# Nanobody replacements at a helical site on an Rv2179c-like exoribonuclease

A tryptophan set in a helix marks the site that this nanobody was modelled to cover on its target, a bacterial 3'-5' exoribonuclease Rv2179c-like domain-containing protein. Every structure and effect described here is a prediction, and none rests on a binding measurement.

Target sequence: MAERIYVVTDIEVDGFVPGAHSMLALASVAVTGSGRQVSEFEAVLERLPGAQPNPATWSWWLSQPPEVLAASTEGARPVPEVMAEFVGWVQGLGEERELVASPLGFDGTYVDHYLRRFTAYGLAQGPDETDRLFHGAGLCLKSLACGLVGGDPATFSVHDLPSEWFGQVEHTHRAIDDARGYAHLLVEVLRRSRDRAGTS

Starting nanobody: EVQLVESGGGVVQPGGSLRLSCAASGFTIGKYFMYWYRQAAGIERELIASISDWGDTYYVDSVKGRFTISRDNSENTMYLQMNSLRAEDTGLYYCATALPIRGTPQTVWGQGTLVTVSS

The two are predicted to dock like this:
Amino acid sequence: MAERIYVVTDIEVDGFVPGAHSMLALASVAVTGSGRQVSEFEAVLERLPGAQPNPATWSWWLSQPPEVLAASTEGARPVPEVMAEFVGWVQGLGEERELVASPLGFDGTYVDHYLRRFTAYGLAQGPDETDRLFHGAGLCLKSLACGLVGGDPATFSVHDLPSEWFGQVEHTHRAIDDARGYAHLLVEVLRRSRDRAGTS
Amino acid sequence: EVQLVESGGGVVQPGGSLRLSCAASGFTIGKYFMYWYRQAAGIERELIASISDWGDTYYVDSVKGRFTISRDNSENTMYLQMNSLRAEDTGLYYCATALPIRGTPQTVWGQGTLVTVSS
């Protein structure tokens, strides 16, 4: 059986509406369900032509220490180039690949918009799109963790979970820091889910 | 060599105005987010204003409406226009930016320029 590769993804944005606002940074960690780290992807992207930042979001960015914002804006590259590289990177990971984010509905929607707009792929590809980038419509880490711990979906936050479930996270202010933490969380959640099933 | 040099500080009475300058060398100011900080005696540096690479501006509440940040890319210089100055505005004013050093953004500071607001 082909081993499933989880592409654990975090983004930084200048607003919350894909296309009207821009994705500033894209970071992914490829990991197996057993916790083997396969590869990482990290890029800073130029803002979309014609897009404008959400004013409140941009004010928040401008209020941060200089190095925090620079980690998501410095060295920005053309969006089509970054998205082509992301596709190539994902295609090189193995035969069975699934996007993971927390929450999927936010990060996944942004990634899908960029994939559809700038590549031949998407996150939620239809049944007639036989050349698939991902082998599933995505996995919401927040929802999976909430179910595992018996949390209330209306108020649950992954950040209420024990910090050791995220591993040791470097604080370089880059999106890859969070993606690495979420990759450790995914592995922990999958392990605990298997353990619960084995005791029932 | 990267350098930020502030100027324009001085002694001014309450209600007065000053214009600070931050001359940059070794990099292009318009490609980076730029910041003004101030430090009163016995207090850590506090952010007071910033300007994005697109020209968007931010001000803390204590200076909003009185201070204006701007830049002139042709002179590679950032400015802080300070109006309606108050005694609480007294302090050392720094400009700053974050630049890539070995692939990691790090903050670069100027030497500071002193502003004294007194009767």

Residues are numbered sequentially along each chain, not by an antibody scheme. Every replacement was made in the nanobody, and each trial was compared with the working design, the best variant up to that point.

## Trial 1: T97I and A98N

In CDR3, A98 rested against target P66, which T97 only grazed. The pair was predicted to diminish binding and was dropped. The variant could not be placed reliably, but asparagine may have been too large and polar to sit against the proline ring.

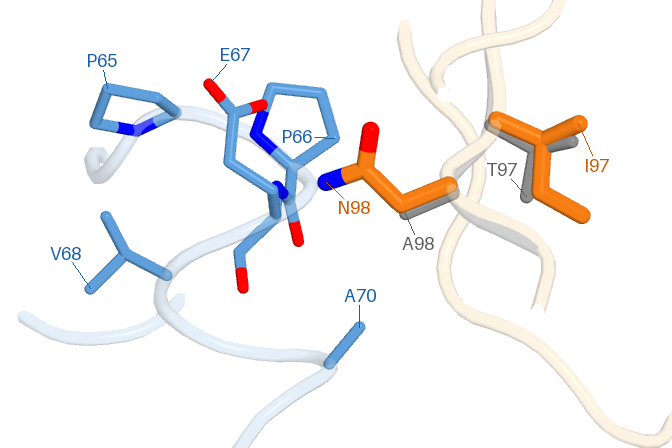
T97I and A98N laid onto the earlier design's pose near target P66 and E67, with old side chains gray, new ones orange and target residues blue. The close-ups each come from a single predicted structure, whose polar contacts are dashed; a bond that most other predictions lack is treated as absent in the text.

## Trial 2: D53E

D53 in CDR2 made only marginal contact with target R47. Predicted binding was essentially unchanged, and aspartate stayed. Glutamate kept the negative charge but found no steady partner, so its extra reach apparently offered nothing.

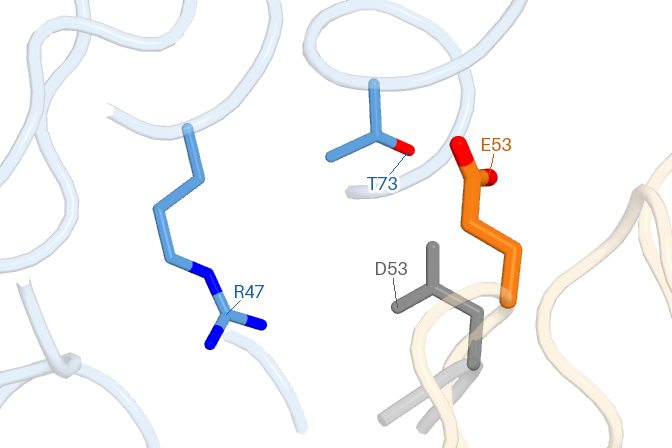
D53E with target R47 and T73.

## Trial 3: W54L and P100L

W54 in CDR2 lay against target R47, and P100 in CDR3 against target E74. Predicted binding was stronger, and both replacements entered the working design. The leucines kept those partners, while nanobody P105 gained contact with target A71. A smaller side chain at 54 or a more flexible CDR3 could have eased the fit.

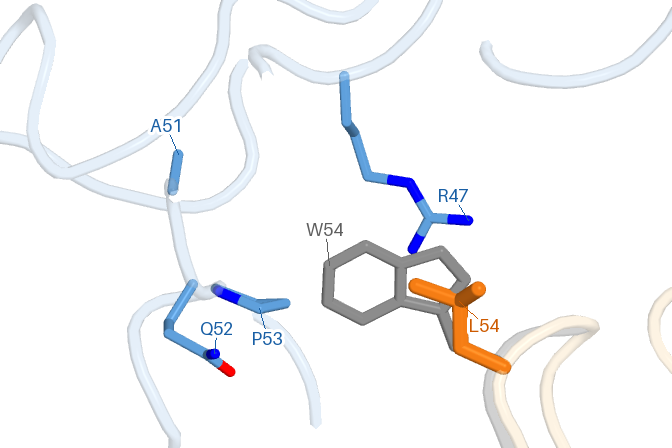
W54L with target R47, Q52 and P53.

## Trial 4: D53W and T107K

D53 now formed a salt bridge with target R47, while T107 in CDR3 touched target P66 and hydrogen-bonded to target E67. This pair was predicted to diminish binding sharply and was discarded. No dependable pose emerged. Tryptophan cannot form the salt bridge, and lysine may have fitted poorly in the short threonine's place.

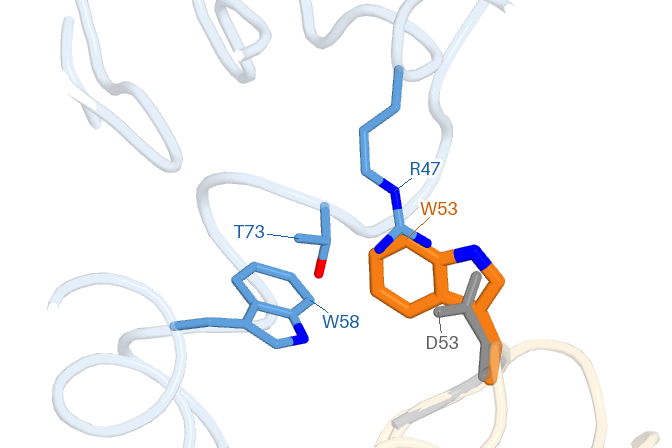
D53W laid onto the earlier design's pose, with target R47, W58 and T73.

## Trial 5: L54Y

L54 leaned on target R47. With tyrosine there, predicted binding was weaker, so leucine remained. The ring still met the same arginine, leaving the loss unexplained by contacts, though this position may prefer a smaller aliphatic group.

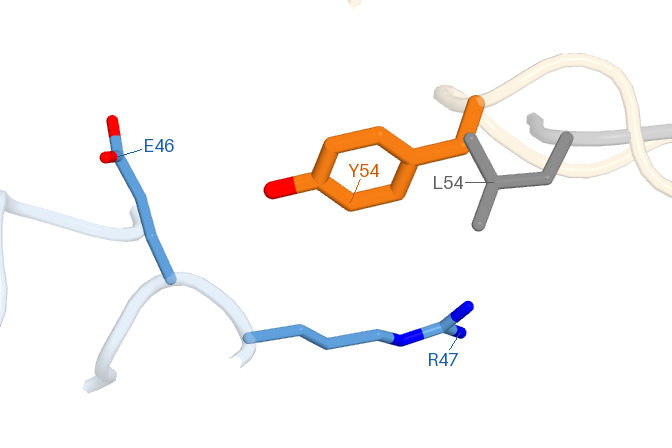
L54Y with target E46 and R47.

## Trial 6: P105I

P105 in CDR3 sat against the target helix at E67, A70 and A71. Isoleucine was predicted to boost binding greatly and was carried forward. It kept those contacts and reached target E74, although nanobody F33 lost touch with target L62. The branched hydrocarbon probably covered the small alanines and the glutamates' carbon stems more fully than proline had.

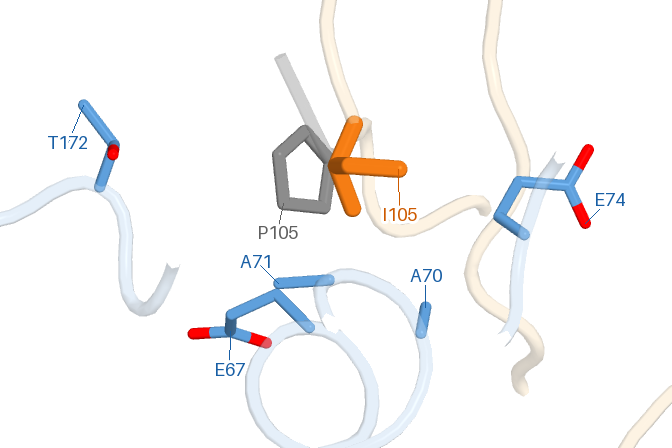
P105I with target E67, A70, A71 and E74.

## Trial 7: D56S and Y58T

In CDR2, D56 lay against target W58 and hydrogen-bonded to it, while nanobody Y58 covered target L62 and S63. Predicted binding became far weaker, and neither replacement was kept. The model gave no trustworthy arrangement, but the shorter side chains may have given up both the hydrogen bond and the broad aromatic contact.

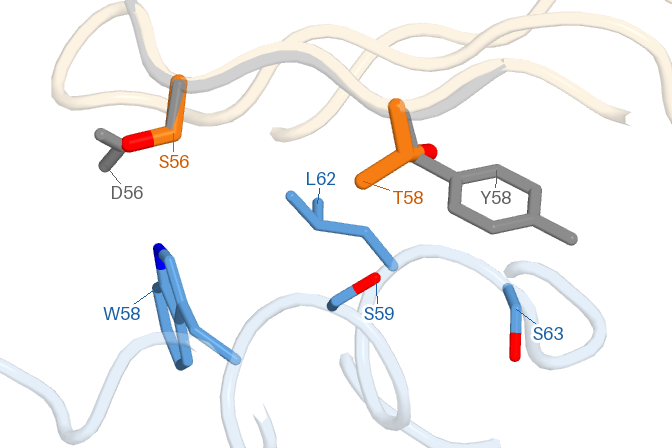
D56S and Y58T laid onto the earlier design's pose, with target W58, L62 and S63.

## Trial 8: F33Y and Y58F

F33 in CDR1 nestled among target W58, L69 and T73, and nanobody Y58 met target L62 and S63. The variant was rejected, with much weaker predicted binding. Yet both rings kept their partners, and Y33 added contact with target L62 and a hydrogen bond to target R47. The contacts did not explain the loss; burying one hydroxyl or removing the other may have been costly.

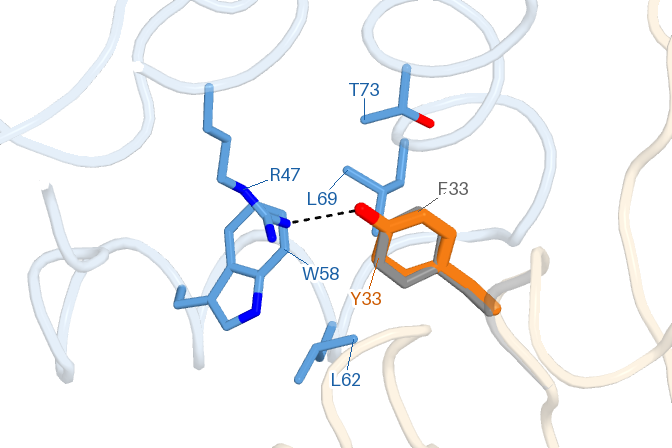
F33Y with target R47, W58, L62, L69 and T73.

## Trial 9: S52T and D53S

S52 in CDR2 touched target W58, and D53 paired with target R47. Together the replacements were predicted to diminish binding severely, and the working design stood. Without a reliable pose, the lost charge pairing and crowding of the tryptophan by threonine's methyl group were both possible causes.

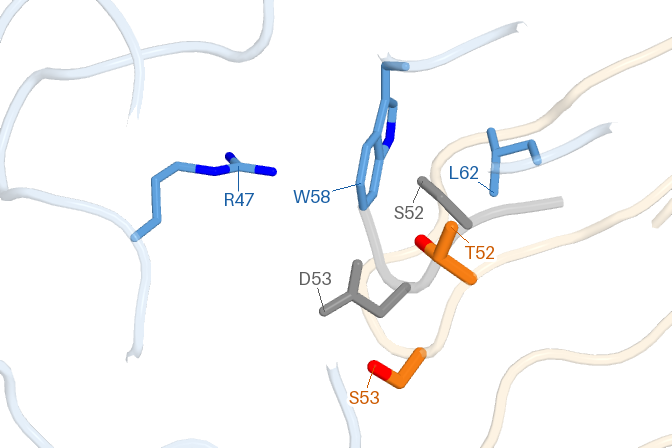
S52T and D53S with target R47, W58 and L62.

## Trial 10: S50R and L100V

S50 in CDR2 hydrogen-bonded to the backbone of target L62, while L100 rested on target E74. Predicted binding was far weaker, and the pair was set aside. The complex could not be modelled with confidence. A long, charged arginine probably lacked room so near the target backbone, though valine's share was not separated.

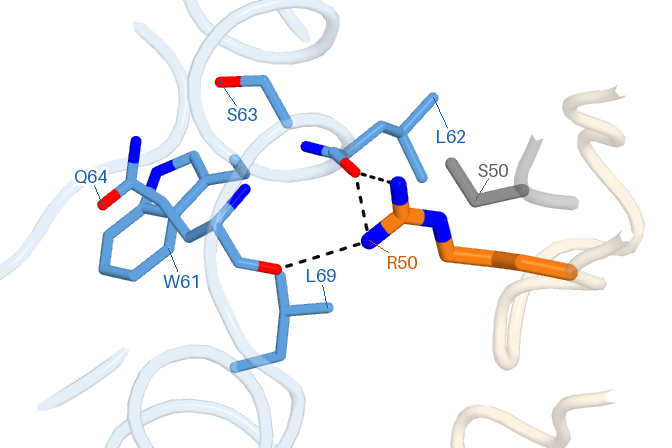
S50R with target L62, S63 and Q64.

## Trial 11: L100R and I105L

L100 contacted target E74, and I105 spanned target E67, A70, A71 and E74. The combination was predicted to diminish binding and was not retained. R100 formed a salt bridge with target E74, but L105 touched only the alanines. The new charge pair apparently did not make up for losing isoleucine's shape.

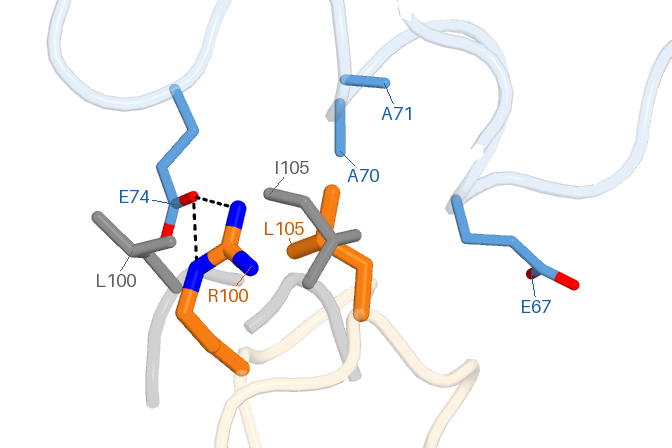
L100R and I105L with target E67, A70, A71 and E74.

## Trial 12: Y32K and L99M

Y32 in CDR1 and L99 in CDR3 each just brushed target E74. These replacements were predicted to boost binding, and both joined the working design. K32 formed a salt bridge with that glutamate, M99 stayed at its fringe, and L100 no longer packed against it. The charge pairing was the likelier source of the gain, although neither replacement was tried alone.

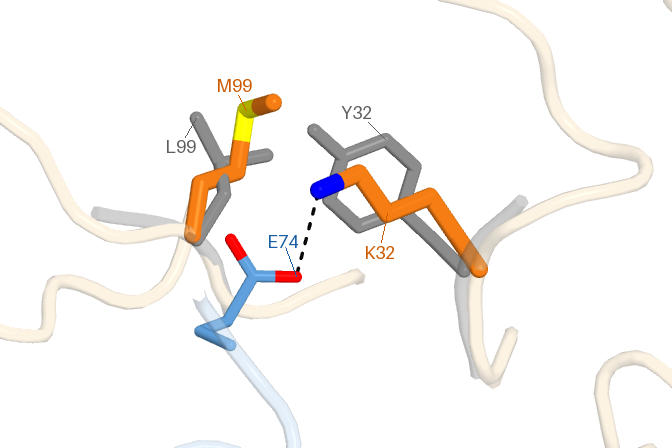
Y32K and L99M with target E74.

## Trial 13: Y35W and L100D

Y35 in CDR1 lay on target P66, and the backbone of L100 hydrogen-bonded to target E74. Weaker predicted binding ruled the pair out. W35 kept the proline contact, reached target L69 and hydrogen-bonded to the backbone of target Q64, while D100 only skimmed target E74 and R174. Repulsion from the glutamate or the tryptophan's bulk may have outweighed the added contacts.

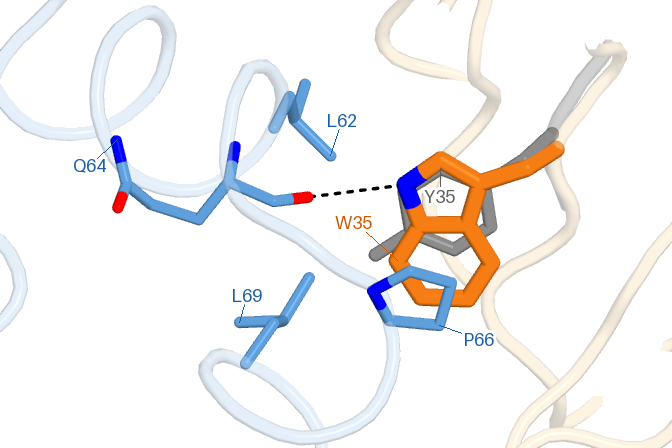
Y35W with target Q64, P66 and L69.

## Trial 14: S50T and L100S

S50 hydrogen-bonded to the backbone of target L62, and L100 used its own backbone to bond to target E74. Predicted binding held about level, so the working design stayed. T50 preserved the hydrogen bond and also pressed against target L62, whereas S100 scarcely reached the glutamate. Unless opposing effects cancelled, a small hydroxyl side chain sufficed at 50 and leucine mattered little at 100.

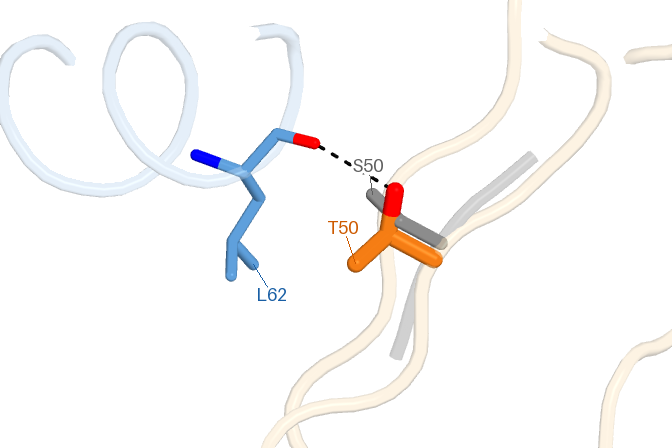
S50T with target L62.

## Trial 15: S50G and Y58F

S50 bonded to the backbone of target L62, and nanobody Y58 lay across target L62 and S63. The two replacements were predicted to diminish binding and were left behind. F58 kept the ring's contacts, but glycine had no hydroxyl for the backbone bond. The hydrogen bond to target W58 also passed from nanobody D56 to S52, suggesting that CDR2 had settled less favorably.

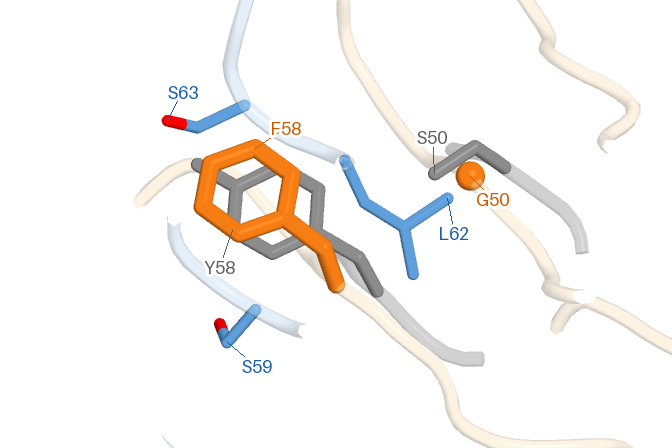
S50G and Y58F with target S59, L62 and S63.

## Trial 16: K32G and L54P

K32 held the salt bridge with target E74, while L54 by now only grazed target R47. Predicted binding was much weaker, and both earlier residues stayed. No credible pose was obtained. Glycine removed the positive charge and proline may have distorted CDR2, so either could have been responsible.

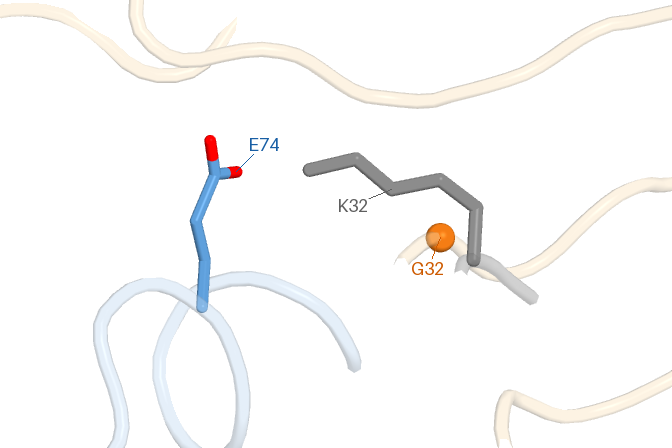
K32G with target E74.

## Trial 17: F33Y and Y58H

F33 contacted target W58, L69 and T73, and nanobody Y58 contacted target L62 and S63. This variant was predicted to diminish binding and was not adopted. Those contacts survived, and hydrogen bonds formed from Y33 to target R47 and from H58 to target S59, so the contacts offered no explanation. F33Y also featured in trial 8, hinting that its hydroxyl was unwelcome, but position 58 changed both times.

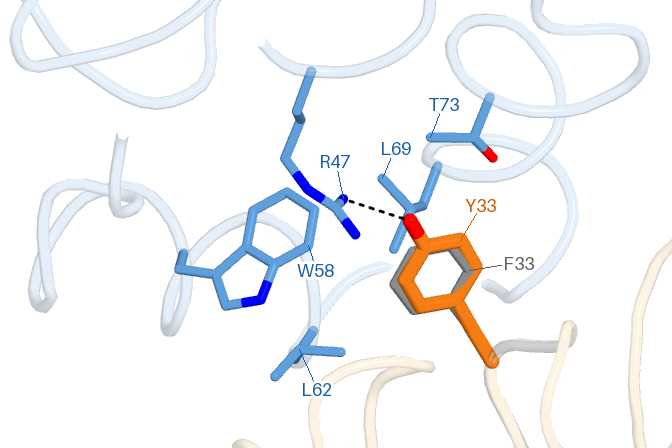
F33Y with target R47, W58, L69 and T73.

## The best design

The best variant carried Y32K, W54L, L99M, P100L and P105I. Its predicted binding was far stronger than that of the starting nanobody, and its interface was modelled with confidence.

Final nanobody: EVQLVESGGGVVQPGGSLRLSCAASGFTIGKKFMYWYRQAAGIERELIASISDLGDTYYVDSVKGRFTISRDNSENTMYLQMNSLRAEDTGLYYCATAMLIRGTIQTVWGQGTLVTVSS

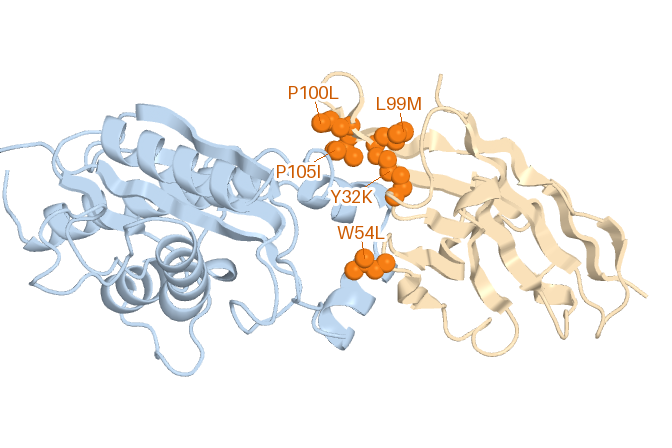
The whole final complex, with the target pale blue, the nanobody pale orange and side chains that differ from the start as orange spheres.

## What this target wants from a binder

The predictions favored nonpolar cover for the target's helices. The clearest case was isoleucine at nanobody position 105, over target A70 and A71. The best design also kept F33 against target W58 and L69, Y58 over target L62 and S63, and Y35, Y37 and the small A98 around target P66.

Around that core, the predictions favored complementary charges, with nanobody K32 facing target E74 and D53 facing target R47. Short polar side chains supplied hydrogen bonds: serine or threonine at 50 to the backbone of target L62, D56 to target W58, and T107 to target E67. Leucine was preferred to tyrosine at nanobody position 54, while position 100 appeared more tolerant.

Mostly on the evidence of paired replacements, the predictions argued against extra bulk at nanobody positions 35 and 98, arginine or glycine at 50, changes to the rings at 33 and 58, and removal of either salt bridge. An added hydrogen bond or salt bridge did not by itself ensure stronger predicted binding.